# Designing a nanobody against a HalOD1 domain

A lone arginine supplies the only positive charge in a site otherwise made of hydrophobic, acidic and small polar side chains. The site spans helix, loop and strand on the target, a HalOD1 output domain-containing protein from Halorientalis. All structures and binding effects here are computed, and only experiments could confirm them.

Target sequence: MNSDADDDSASTADQETTVHPIDWSRRDPISSAVVDAVVSKTGTDAVSLPPLEEVLDGDALNRLFTRETDTELSFEYAGLAVVVSTIDGVTVS

Starting nanobody (VHH): DVQLVESGGGLVQPGGSLRLSCAASESLGSNDTMAWYRQGPGEQRELVAVIFTESTTGYADSVKGRFTISRDNAKNMVYLLMSNLRPEDTAVYYCNRGDDSPWGQGTQVTVSS

Backbone model:
Amino acid sequence: MNSDADDDSASTADQETTVHPIDWSRRDPISSAVVDAVVSKTGTDAVSLPPLEEVLDGDALNRLFTRETDTELSFEYAGLAVVVSTIDGVTVS
Amino acid sequence: DVQLVESGGGLVQPGGSLRLSCAASESLGSNDTMAWYRQGPGEQRELVAVIFTESTTGYADSVKGRFTISRDNAKNMVYLLMSNLRPEDTAVYYCNRGDDSPWGQGTQVTVSS
Repeated sequence: MNSDADDDSASTADQETTVHPIDWSRRDPISSAVVDAVVSKTGTDAVSLPPLEEVLDGDALNRLFTRETDTELSFEYAGLAVVVSTIDGVTVS
Repeated sequence: DVQLVESGGGLVQPGGSLRLSCAASESLGSNDTMAWYRQGPGEQRELVAVIFTESTTGYADSVKGRFTISRDNAKNMVYLLMSNLRPEDTAVYYCNRGDDSPWGQGTQVTVSS
């Protein structure tokens, strides 16, 4: 019963991007969340990813985007579309 | 000893547009992060837009879709194109490198009917 049309709807929702939370207790919360989100999406070890610094300044990112900031940043990293929202978290697609 | 000079502010009606400019006194690195901030009367300075590269930008939710940050590395310029301005956008606007560098004088934007 639960495996019928509901699973079809859930299957359609599975094509949507998964939101990866930001751990604000970490030293580099935003840049860490971005890398972790890409690792989770791809199954690729973090050391095998291209450096995040190739597309943006990670230190500036972590300074400019705080938990009180209602800011959204979108960019491409590791061949994926990445959206950082300080309120919603990181999405990768 | 790089100085950043903001310009392009003024008085504009709601719905109007302005382009702010940030001029460097000498060459900036092409990968330098640049940001626009604003501060209204009695308020704290807040981030409005950031540019890391020509294709990597971020915006405060209150200005997303209305403001565009850009840079011209050949001219050592950073711009903020502001469209569909609202009275709530009234503030002194500042550009900064995002690394606790000293603030310039800023440029006043006043949106009033």

Residues are numbered sequentially along each chain, not by antibody convention. Each variant is made from, and compared with, the best design so far, called the incumbent.

## T53E + G58V

Q: What follows when the binder's CDR2 takes a glutamate at 53 and a valine at 58?

A: Predicted affinity falls, and the starting design remains the incumbent. Thr53 only grazes target Val55, whereas Glu53 sits near the like charge of target Asp57. Val58 packs against target Leu73, which glycine merely brushes, but the pose shifts: binder Lys64 gains a hydrogen bond to target Ser74, and binder Phe52 leaves target Leu61. Repulsion, crowding or both could be responsible.

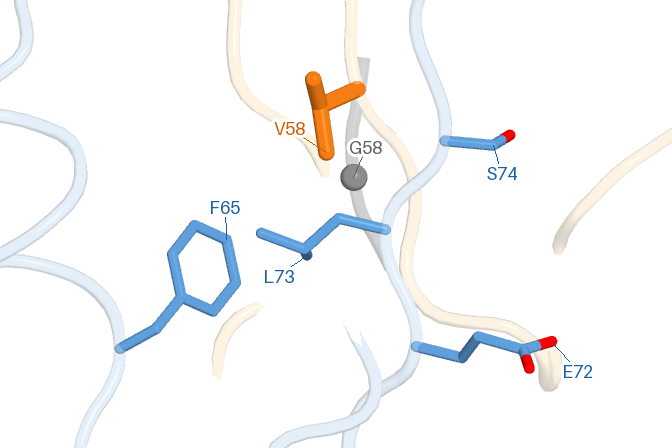
G58V is shown with the old residue in gray, the new one in orange, and target Phe65, Glu72, Leu73 and Ser74 in blue. Dashes in these pictures mark polar contacts in a single prediction; the text goes by what most predictions agree on, which may be fewer bonds.

## T33V

Q: How does valine compare with the similarly shaped Thr33 in CDR1?

A: The modelled interface improves, and T33V is carried forward. Both residues rest on Ala60 of the target helix, so trading a hydroxyl for a methyl plausibly suits this nonpolar spot. Binder Phe52 gains packing with target Ala60 and Phe65, and binder Lys64 with target Glu72. In exchange, binder Val50 leaves target Leu64, and binder Thr56 loses its hydrogen bond to the backbone of target Val55.

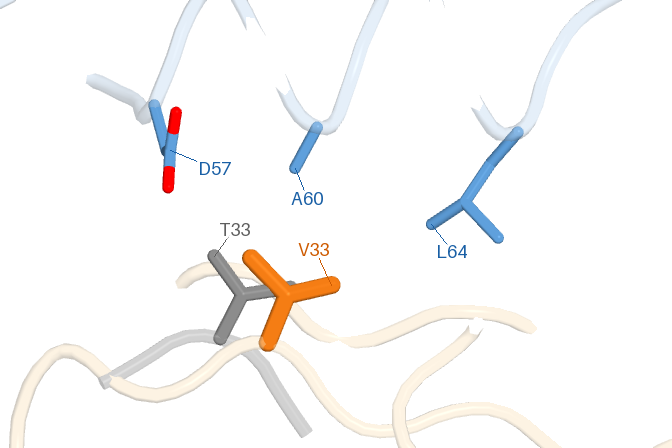
T33V appears beside target Asp57, Ala60 and Leu64.

## D99F

Q: What happens when Asp99 in CDR3 becomes phenylalanine?

A: Predicted binding is reduced, so the mutation is dropped. The aspartate hardly reaches target Arg63, while the ring lies against target Ala60 and Arg63. However, the backbone of binder Gly98 loses its hydrogen bond to that arginine, and in this setting the new packing may not repay the loss.

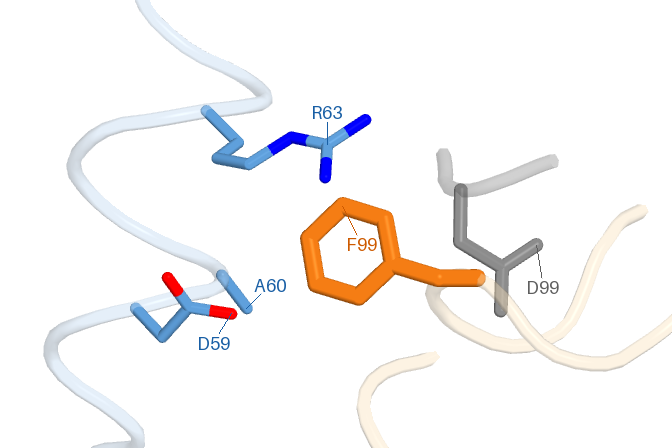
D99F is drawn with target Asp59, Ala60 and Arg63.

## F52H + Y59Q

Q: How does the binder respond when two CDR2 aromatics become histidine and glutamine?

A: Predicted affinity decreases, and the incumbent stays. Phe52 nestles among target Leu56, Asp57, Ala60, Leu61, Phe65 and Leu73. His52 instead lies along target Val55, Leu56 and Asp57, hydrogen bonding to their backbone. Gln59 keeps the tyrosine's backbone bond with target Glu72, so lost hydrophobic packing at 52 is the likelier cause, though the pair does not isolate it.

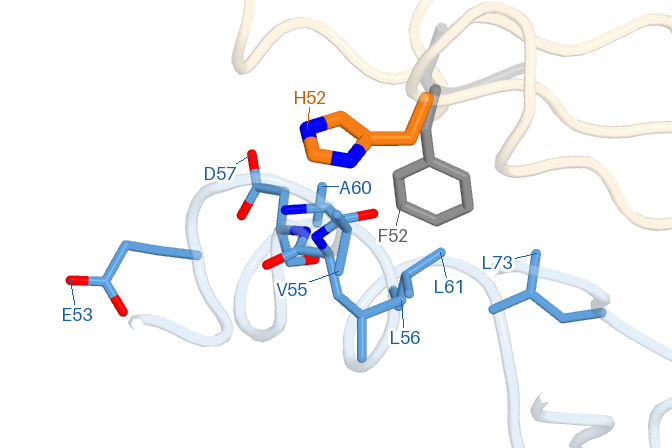
F52H is shown among target residues including Val55, Leu56, Asp57 and Leu73.

## V33I

Q: What does one extra carbon do at binder position 33?

A: The predicted effect is negative, and valine is retained. Ile33 keeps the contact with target Ala60 and also reaches target Leu64. No contact is lost, so the contacts alone do not explain the decline.

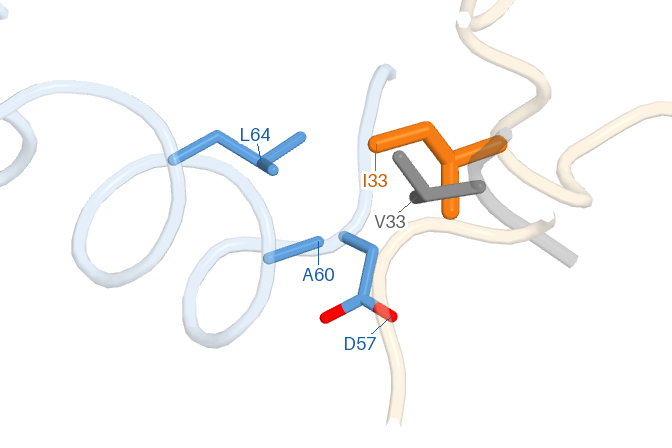
V33I is seen with target Asp57, Ala60 and Leu64.

## V33L + V50I

Q: What if the valines at 33 in CDR1 and 50 in CDR2 both grow?

A: The modelled interface deteriorates, and neither mutation is kept. Leu33 adds target Leu64 to the contact with Ala60, and Ile50 adds target Leu73 to the contact with Phe65. Meanwhile binder Phe52 loses target Phe65. The larger side chains may disturb how that ring settles, but their separate effects are unknown.

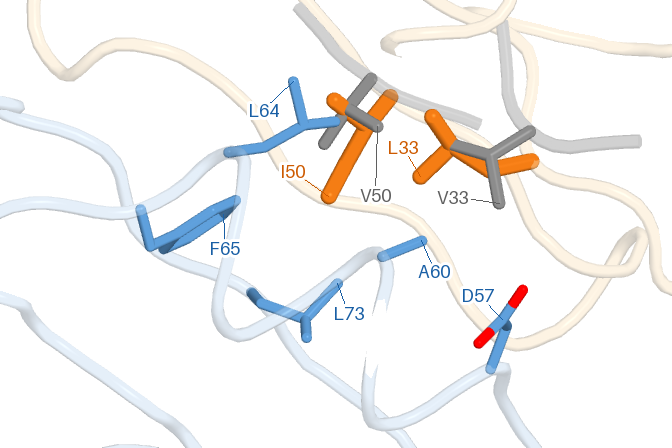
V33L and V50I are drawn with target Asp57, Ala60, Leu64, Phe65 and Leu73.

## V50T + G98V

Q: What comes of threonine at binder position 50 together with valine at 98 in CDR3?

A: Predicted binding is essentially unchanged, and the incumbent stands. Thr50 keeps target Phe65 and adds target Leu64, which binder Phe52 now also contacts. Val98 exchanges glycine's backbone hydrogen bond to target Arg63 for packing against target Ala60 and Leu64. Gains and losses may cancel, or both mutations may matter little.

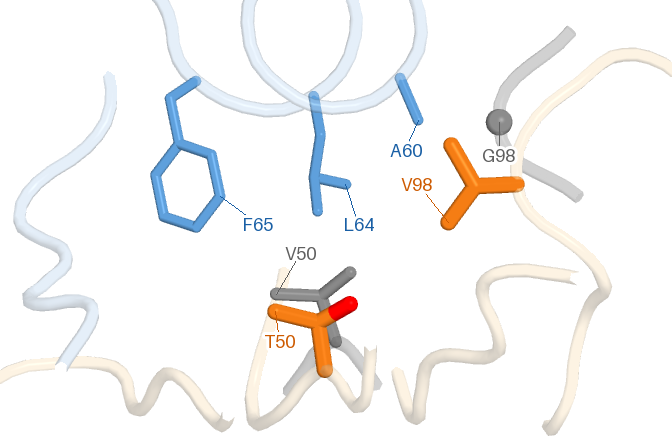
V50T and G98V appear with target Ala60, Leu64 and Phe65.

## V50A + F52Y

Q: How does CDR2 fare with alanine at 50 and tyrosine at 52?

A: Predicted affinity falls sharply, and the variant is discarded. In the incumbent, Val50 touches target Phe65 and Phe52 sits between the target's helix and strand. The variant cannot be placed reliably, so it offers no contacts to compare. Burying tyrosine's hydroxyl could be costly, as could a gap left by alanine.

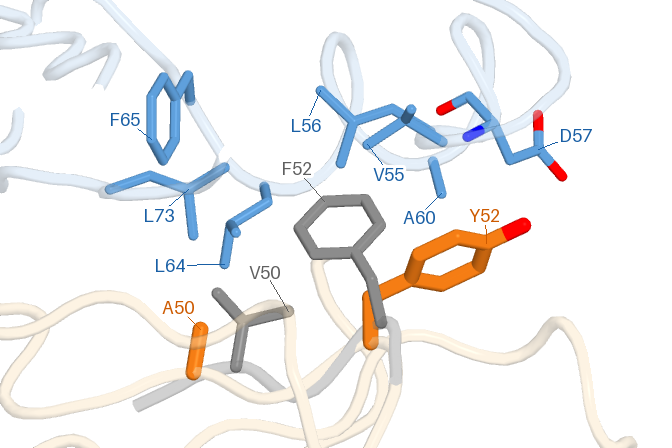
F52Y and V50A are shown with target residues including Leu56, Ala60, Phe65 and Leu73.

## F52H + Y59S

Q: What happens when histidine at binder position 52 is paired with serine at 59?

A: The predicted effect is negative, leaving the incumbent in place. Ser59 preserves the backbone bond to target Glu72. His52 bonds to the backbone of target Val55 but gives up phenylalanine's contacts with target Ala60, Leu61, Phe65 and Leu73. Both histidine variants share this loss, suggesting that polar contacts along the loop are a poor substitute for hydrophobic burial.

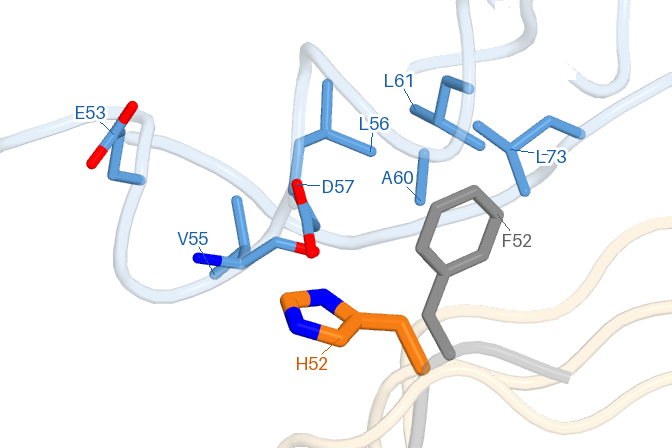
F52H is drawn near target Val55, Leu56, Asp57, Ala60, Leu61 and Leu73.

## F52Y + D99Q

Q: What results from tyrosine at binder position 52 combined with glutamine at 99?

A: Predicted binding is greatly reduced, and the pair is rejected. No dependable pose emerges. Asp99 only skims target Arg63 in the incumbent, whereas Phe52 is extensively packed. Since both tyrosine variants behave alike with different partners, the added hydroxyl is the main suspect, although it is not tested alone.

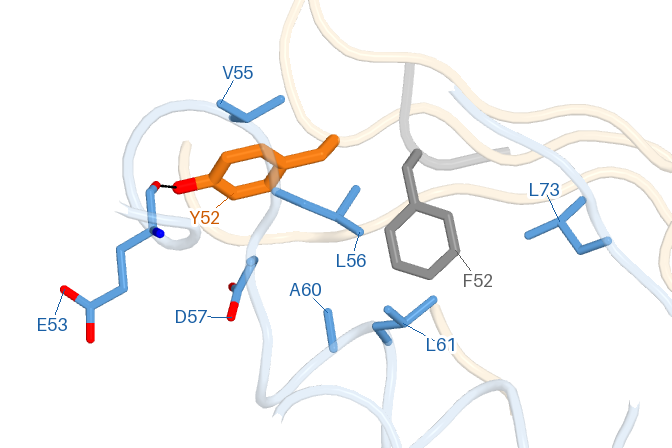
F52Y appears among target residues including Leu56, Asp57, Leu61 and Leu73.

## G58Q

Q: What does glutamine do in place of Gly58 in CDR2?

A: Predicted affinity decreases steeply, so glycine stays. Gly58 lies lightly against Thr71, Glu72 and Leu73 of the target strand, and with glutamine there is no trustworthy model of the complex. Neighbouring binder Tyr59 pairs with that strand through its backbone, a close approach that probably leaves little room for a side chain at 58.

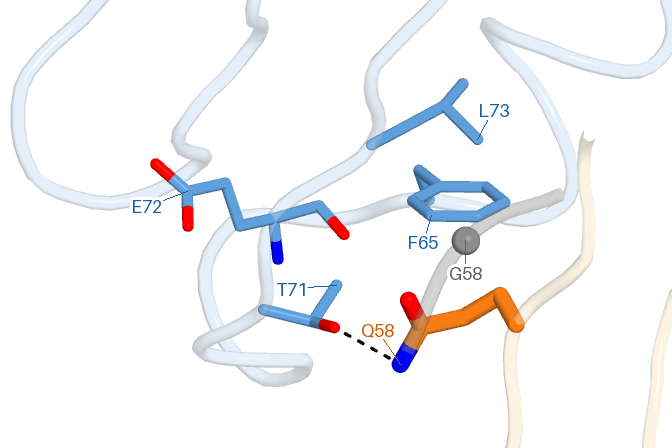
G58Q is shown with target Phe65, Thr71, Glu72 and Leu73.

## T56V

Q: What is the effect of exchanging Thr56 in CDR2 for valine?

A: Predicted affinity rises, and the incumbent now carries T33V + T56V. Threonine packs against target Phe75, while valine contacts both Phe75 and Leu73. The threonine's hydrogen bond to target Val55 is already absent after T33V, so replacing its hydroxyl probably costs little and better matches these nonpolar strand residues.

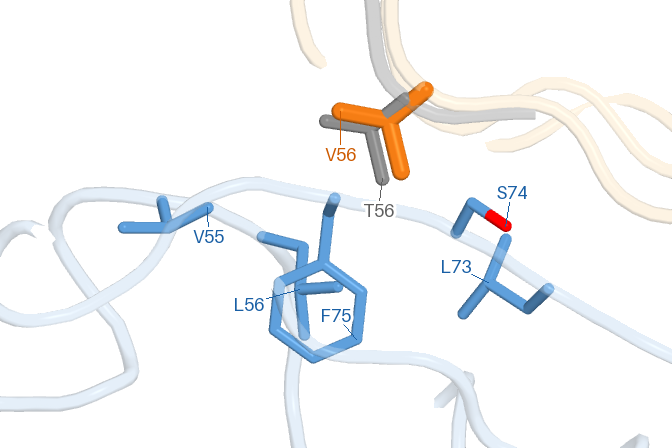
T56V is drawn with target Val55, Leu56, Leu73, Ser74 and Phe75.

## F52E

Q: How does glutamate perform at binder position 52?

A: The modelled interface deteriorates severely, and phenylalanine is retained. In this incumbent the ring contacts target Leu56, Ala60, Leu61 and Leu73. Glutamate keeps only Leu56 of these and bonds to the backbone of target Asp57, while binder Val56 loses target Leu73. This single mutation isolates the importance of position 52, where the penalty likely combines lost packing with a charge in hydrophobic surroundings.

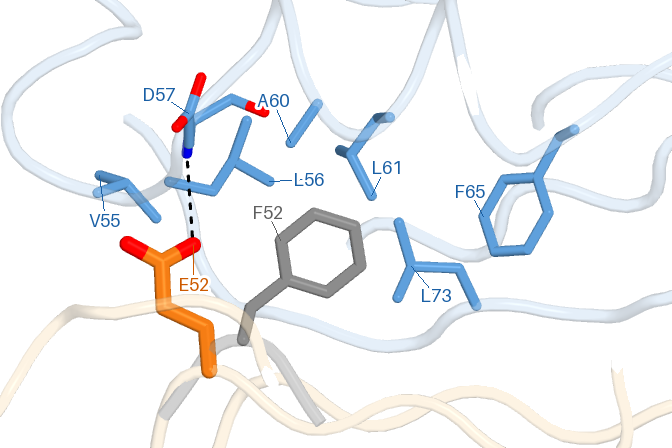
F52E is seen among target residues including Leu56, Asp57, Ala60, Leu61 and Leu73.

## T57K + D99F

Q: What if lysine at 57 in CDR2 accompanies phenylalanine at 99 in CDR3?

A: Predicted affinity holds about level, and the pair is not adopted. Like threonine, Lys57 only brushes target Glu72, Leu73 and Ser74. Phe99 packs against target Arg63 and Leu64, and binder Gly98 again loses its bond to the arginine. The contacts do not reveal why the result differs from D99F alone; both the lysine and the changed incumbent could matter.

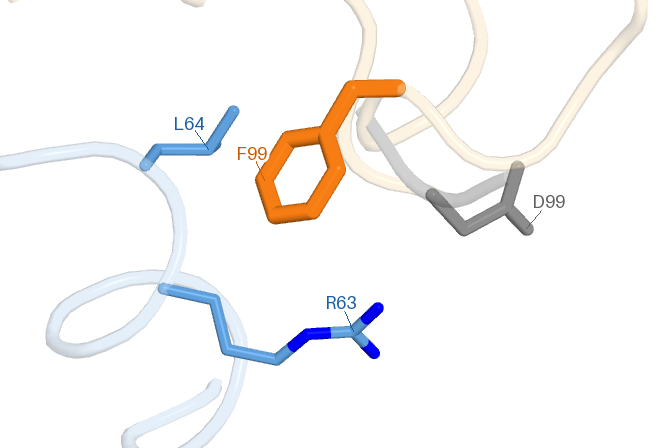
D99F is shown with target Arg63 and Leu64, with the old binder laid onto the new pose.

## G58H

Q: What follows from placing histidine at binder position 58?

A: The predicted effect is strongly negative, and the incumbent is kept. Where glycine grazes target Glu72 and Leu73, histidine presses against target Phe65 and Thr71. Backbone hydrogen bonds disappear between binder Tyr59 and target Glu72, and between binder Asp61 and target Asp70. The ring seems to wedge the chains apart, and a shortage of room would also fit the valine and glutamine variants.

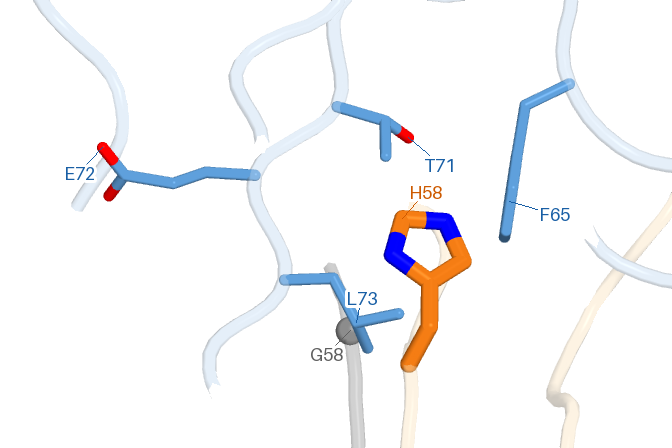
G58H appears beside target Phe65, Thr71, Glu72 and Leu73.

## N31R

Q: How does the design respond to arginine in place of Asn31 in CDR1?

A: Predicted binding is about the same, so asparagine stays. Asn31 has no consistent target contact, while Arg31 reaches the backbone of target Glu53 with a hydrogen bond. Such a peripheral bond may earn little, because it competes with water and restrains a flexible side chain.

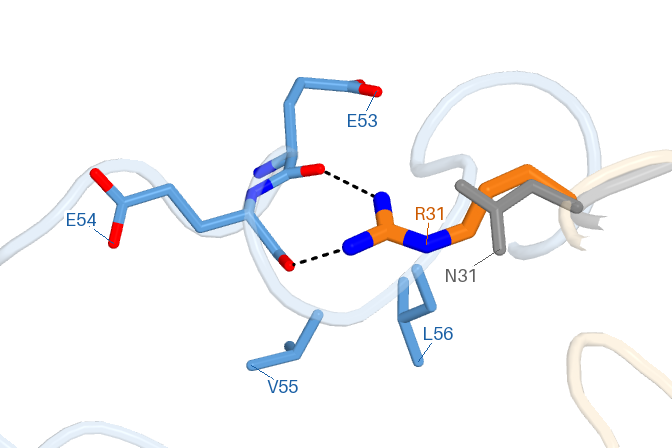
N31R is drawn with target Glu53, Glu54, Val55 and Leu56.

## F52N + T57S

Q: What do asparagine at 52 and serine at 57 do together in CDR2?

A: Predicted affinity falls a long way, and neither is carried forward. The binder finds no convincing position on the target. Thr57 makes only glancing contact with the strand in the incumbent, so removing the Phe52 ring from target Leu56, Ala60, Leu61 and Leu73 is the more probable cause.

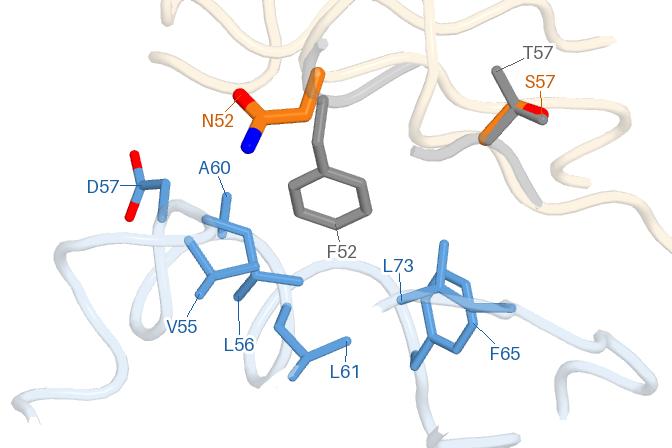
F52N and T57S are laid onto the earlier design's pose, near target Leu56, Ala60, Leu61 and Leu73.

## S55R

Q: What happens when Ser55 in CDR2 becomes arginine?

A: The predicted effect is neutral, and the incumbent remains. Either residue scarcely meets target Ser74, suggesting that this position lies at the edge of the interface. Binder Val56 gains contact with target Leu56, without evident benefit.

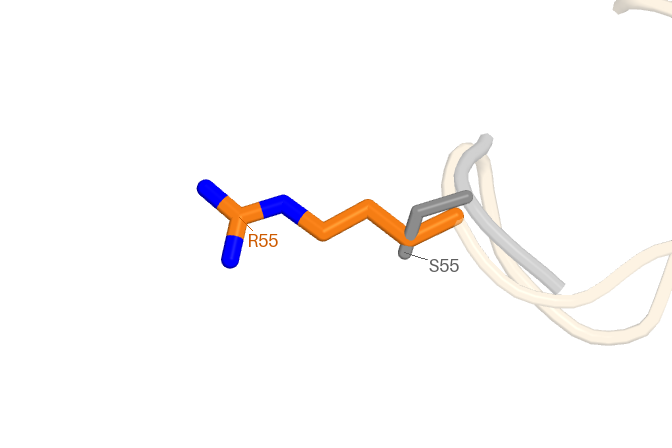
S55R is shown with no target residue close enough to be drawn.

## S55L + G98L

Q: What comes of leucines at both 55 in CDR2 and 98 in CDR3?

A: Predicted affinity increases, and this variant becomes the incumbent. Leu55 stays marginal, like serine, brushing target Ser74 and Phe75. Leu98 trades glycine's bond to target Arg63 for packing against target Ala60 and Leu64. Binder Phe52 gains target Leu64 and binder Leu47 gains target Thr71, while binder Val50 leaves target Phe65. The charge of binder Asp61 also no longer sits near target Asp70.

Better coverage of the helix is a plausible reason. Yet Val98 reaches the same residues without net gain when paired with V50T, and neither leucine is tested alone, so the credit belongs to the pair.

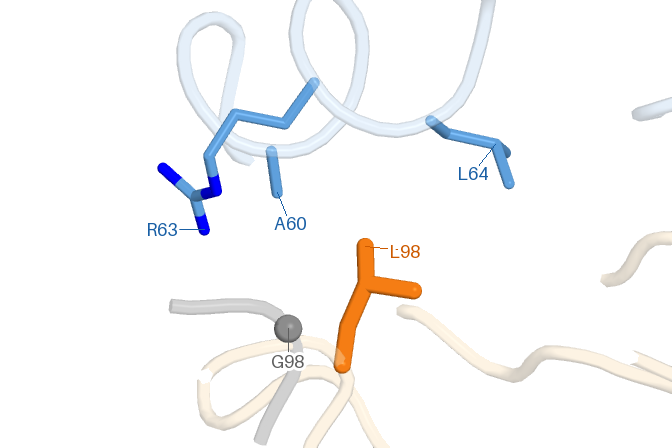
G98L appears with target Ala60, Arg63 and Leu64.

## T33V + S55L + T56V + G98L

The best design overall carries these four mutations. Its predicted binding is greatly improved over the start, and its interface is modelled with confidence.

Final nanobody: DVQLVESGGGLVQPGGSLRLSCAASESLGSNDVMAWYRQGPGEQRELVAVIFTELVTGYADSVKGRFTISRDNAKNMVYLLMSNLRPEDTAVYYCNRLDDSPWGQGTQVTVSS

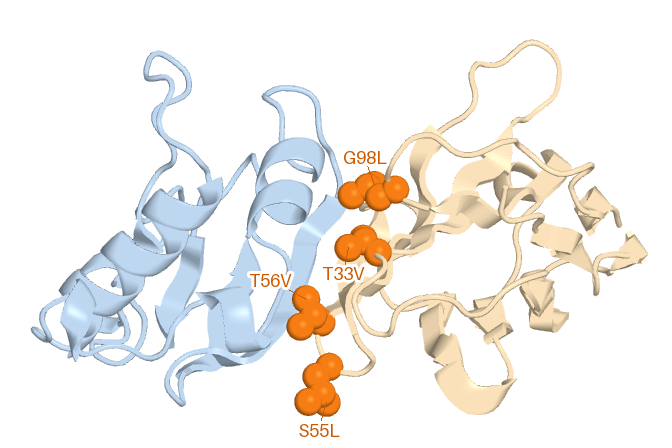
The whole final complex is shown with the target in pale blue, the binder in pale orange, and side chains that differ from the start as orange spheres.

## What this target wants from a binder

The predictions favor a hydrophobic centre built on binder Phe52, which contacts target Leu56, Asp57, Ala60, Leu61, Leu64 and Leu73. Around it they favor valine at 33 against target Ala60, and valine at 56 against target Leu56, Leu73 and Phe75. Leucine at 98, covering target Ala60 and Leu64, is favored in combination with leucine at 55.

Beside this centre, the favored design pairs backbone with backbone: binder Thr57, Tyr59 and Asp61 bond to target Ser74, Glu72 and Asp70, respectively. Glycine at binder position 58 appears to permit that close approach, and framework Lys64 adds a salt bridge to target Glu72.

The predictions argue against polar or charged replacements at binder position 52, even tyrosine, against side chains at 58, and against residues larger than valine at 33. An acid near target Asp57 is also suspect, while arginine at binder position 31 or 55 brings no clear gain. Extra contacts alone do not ensure higher predicted affinity, and the favored changes are nonpolar ones that preserve both the phenylalanine's seat and the backbone pairing.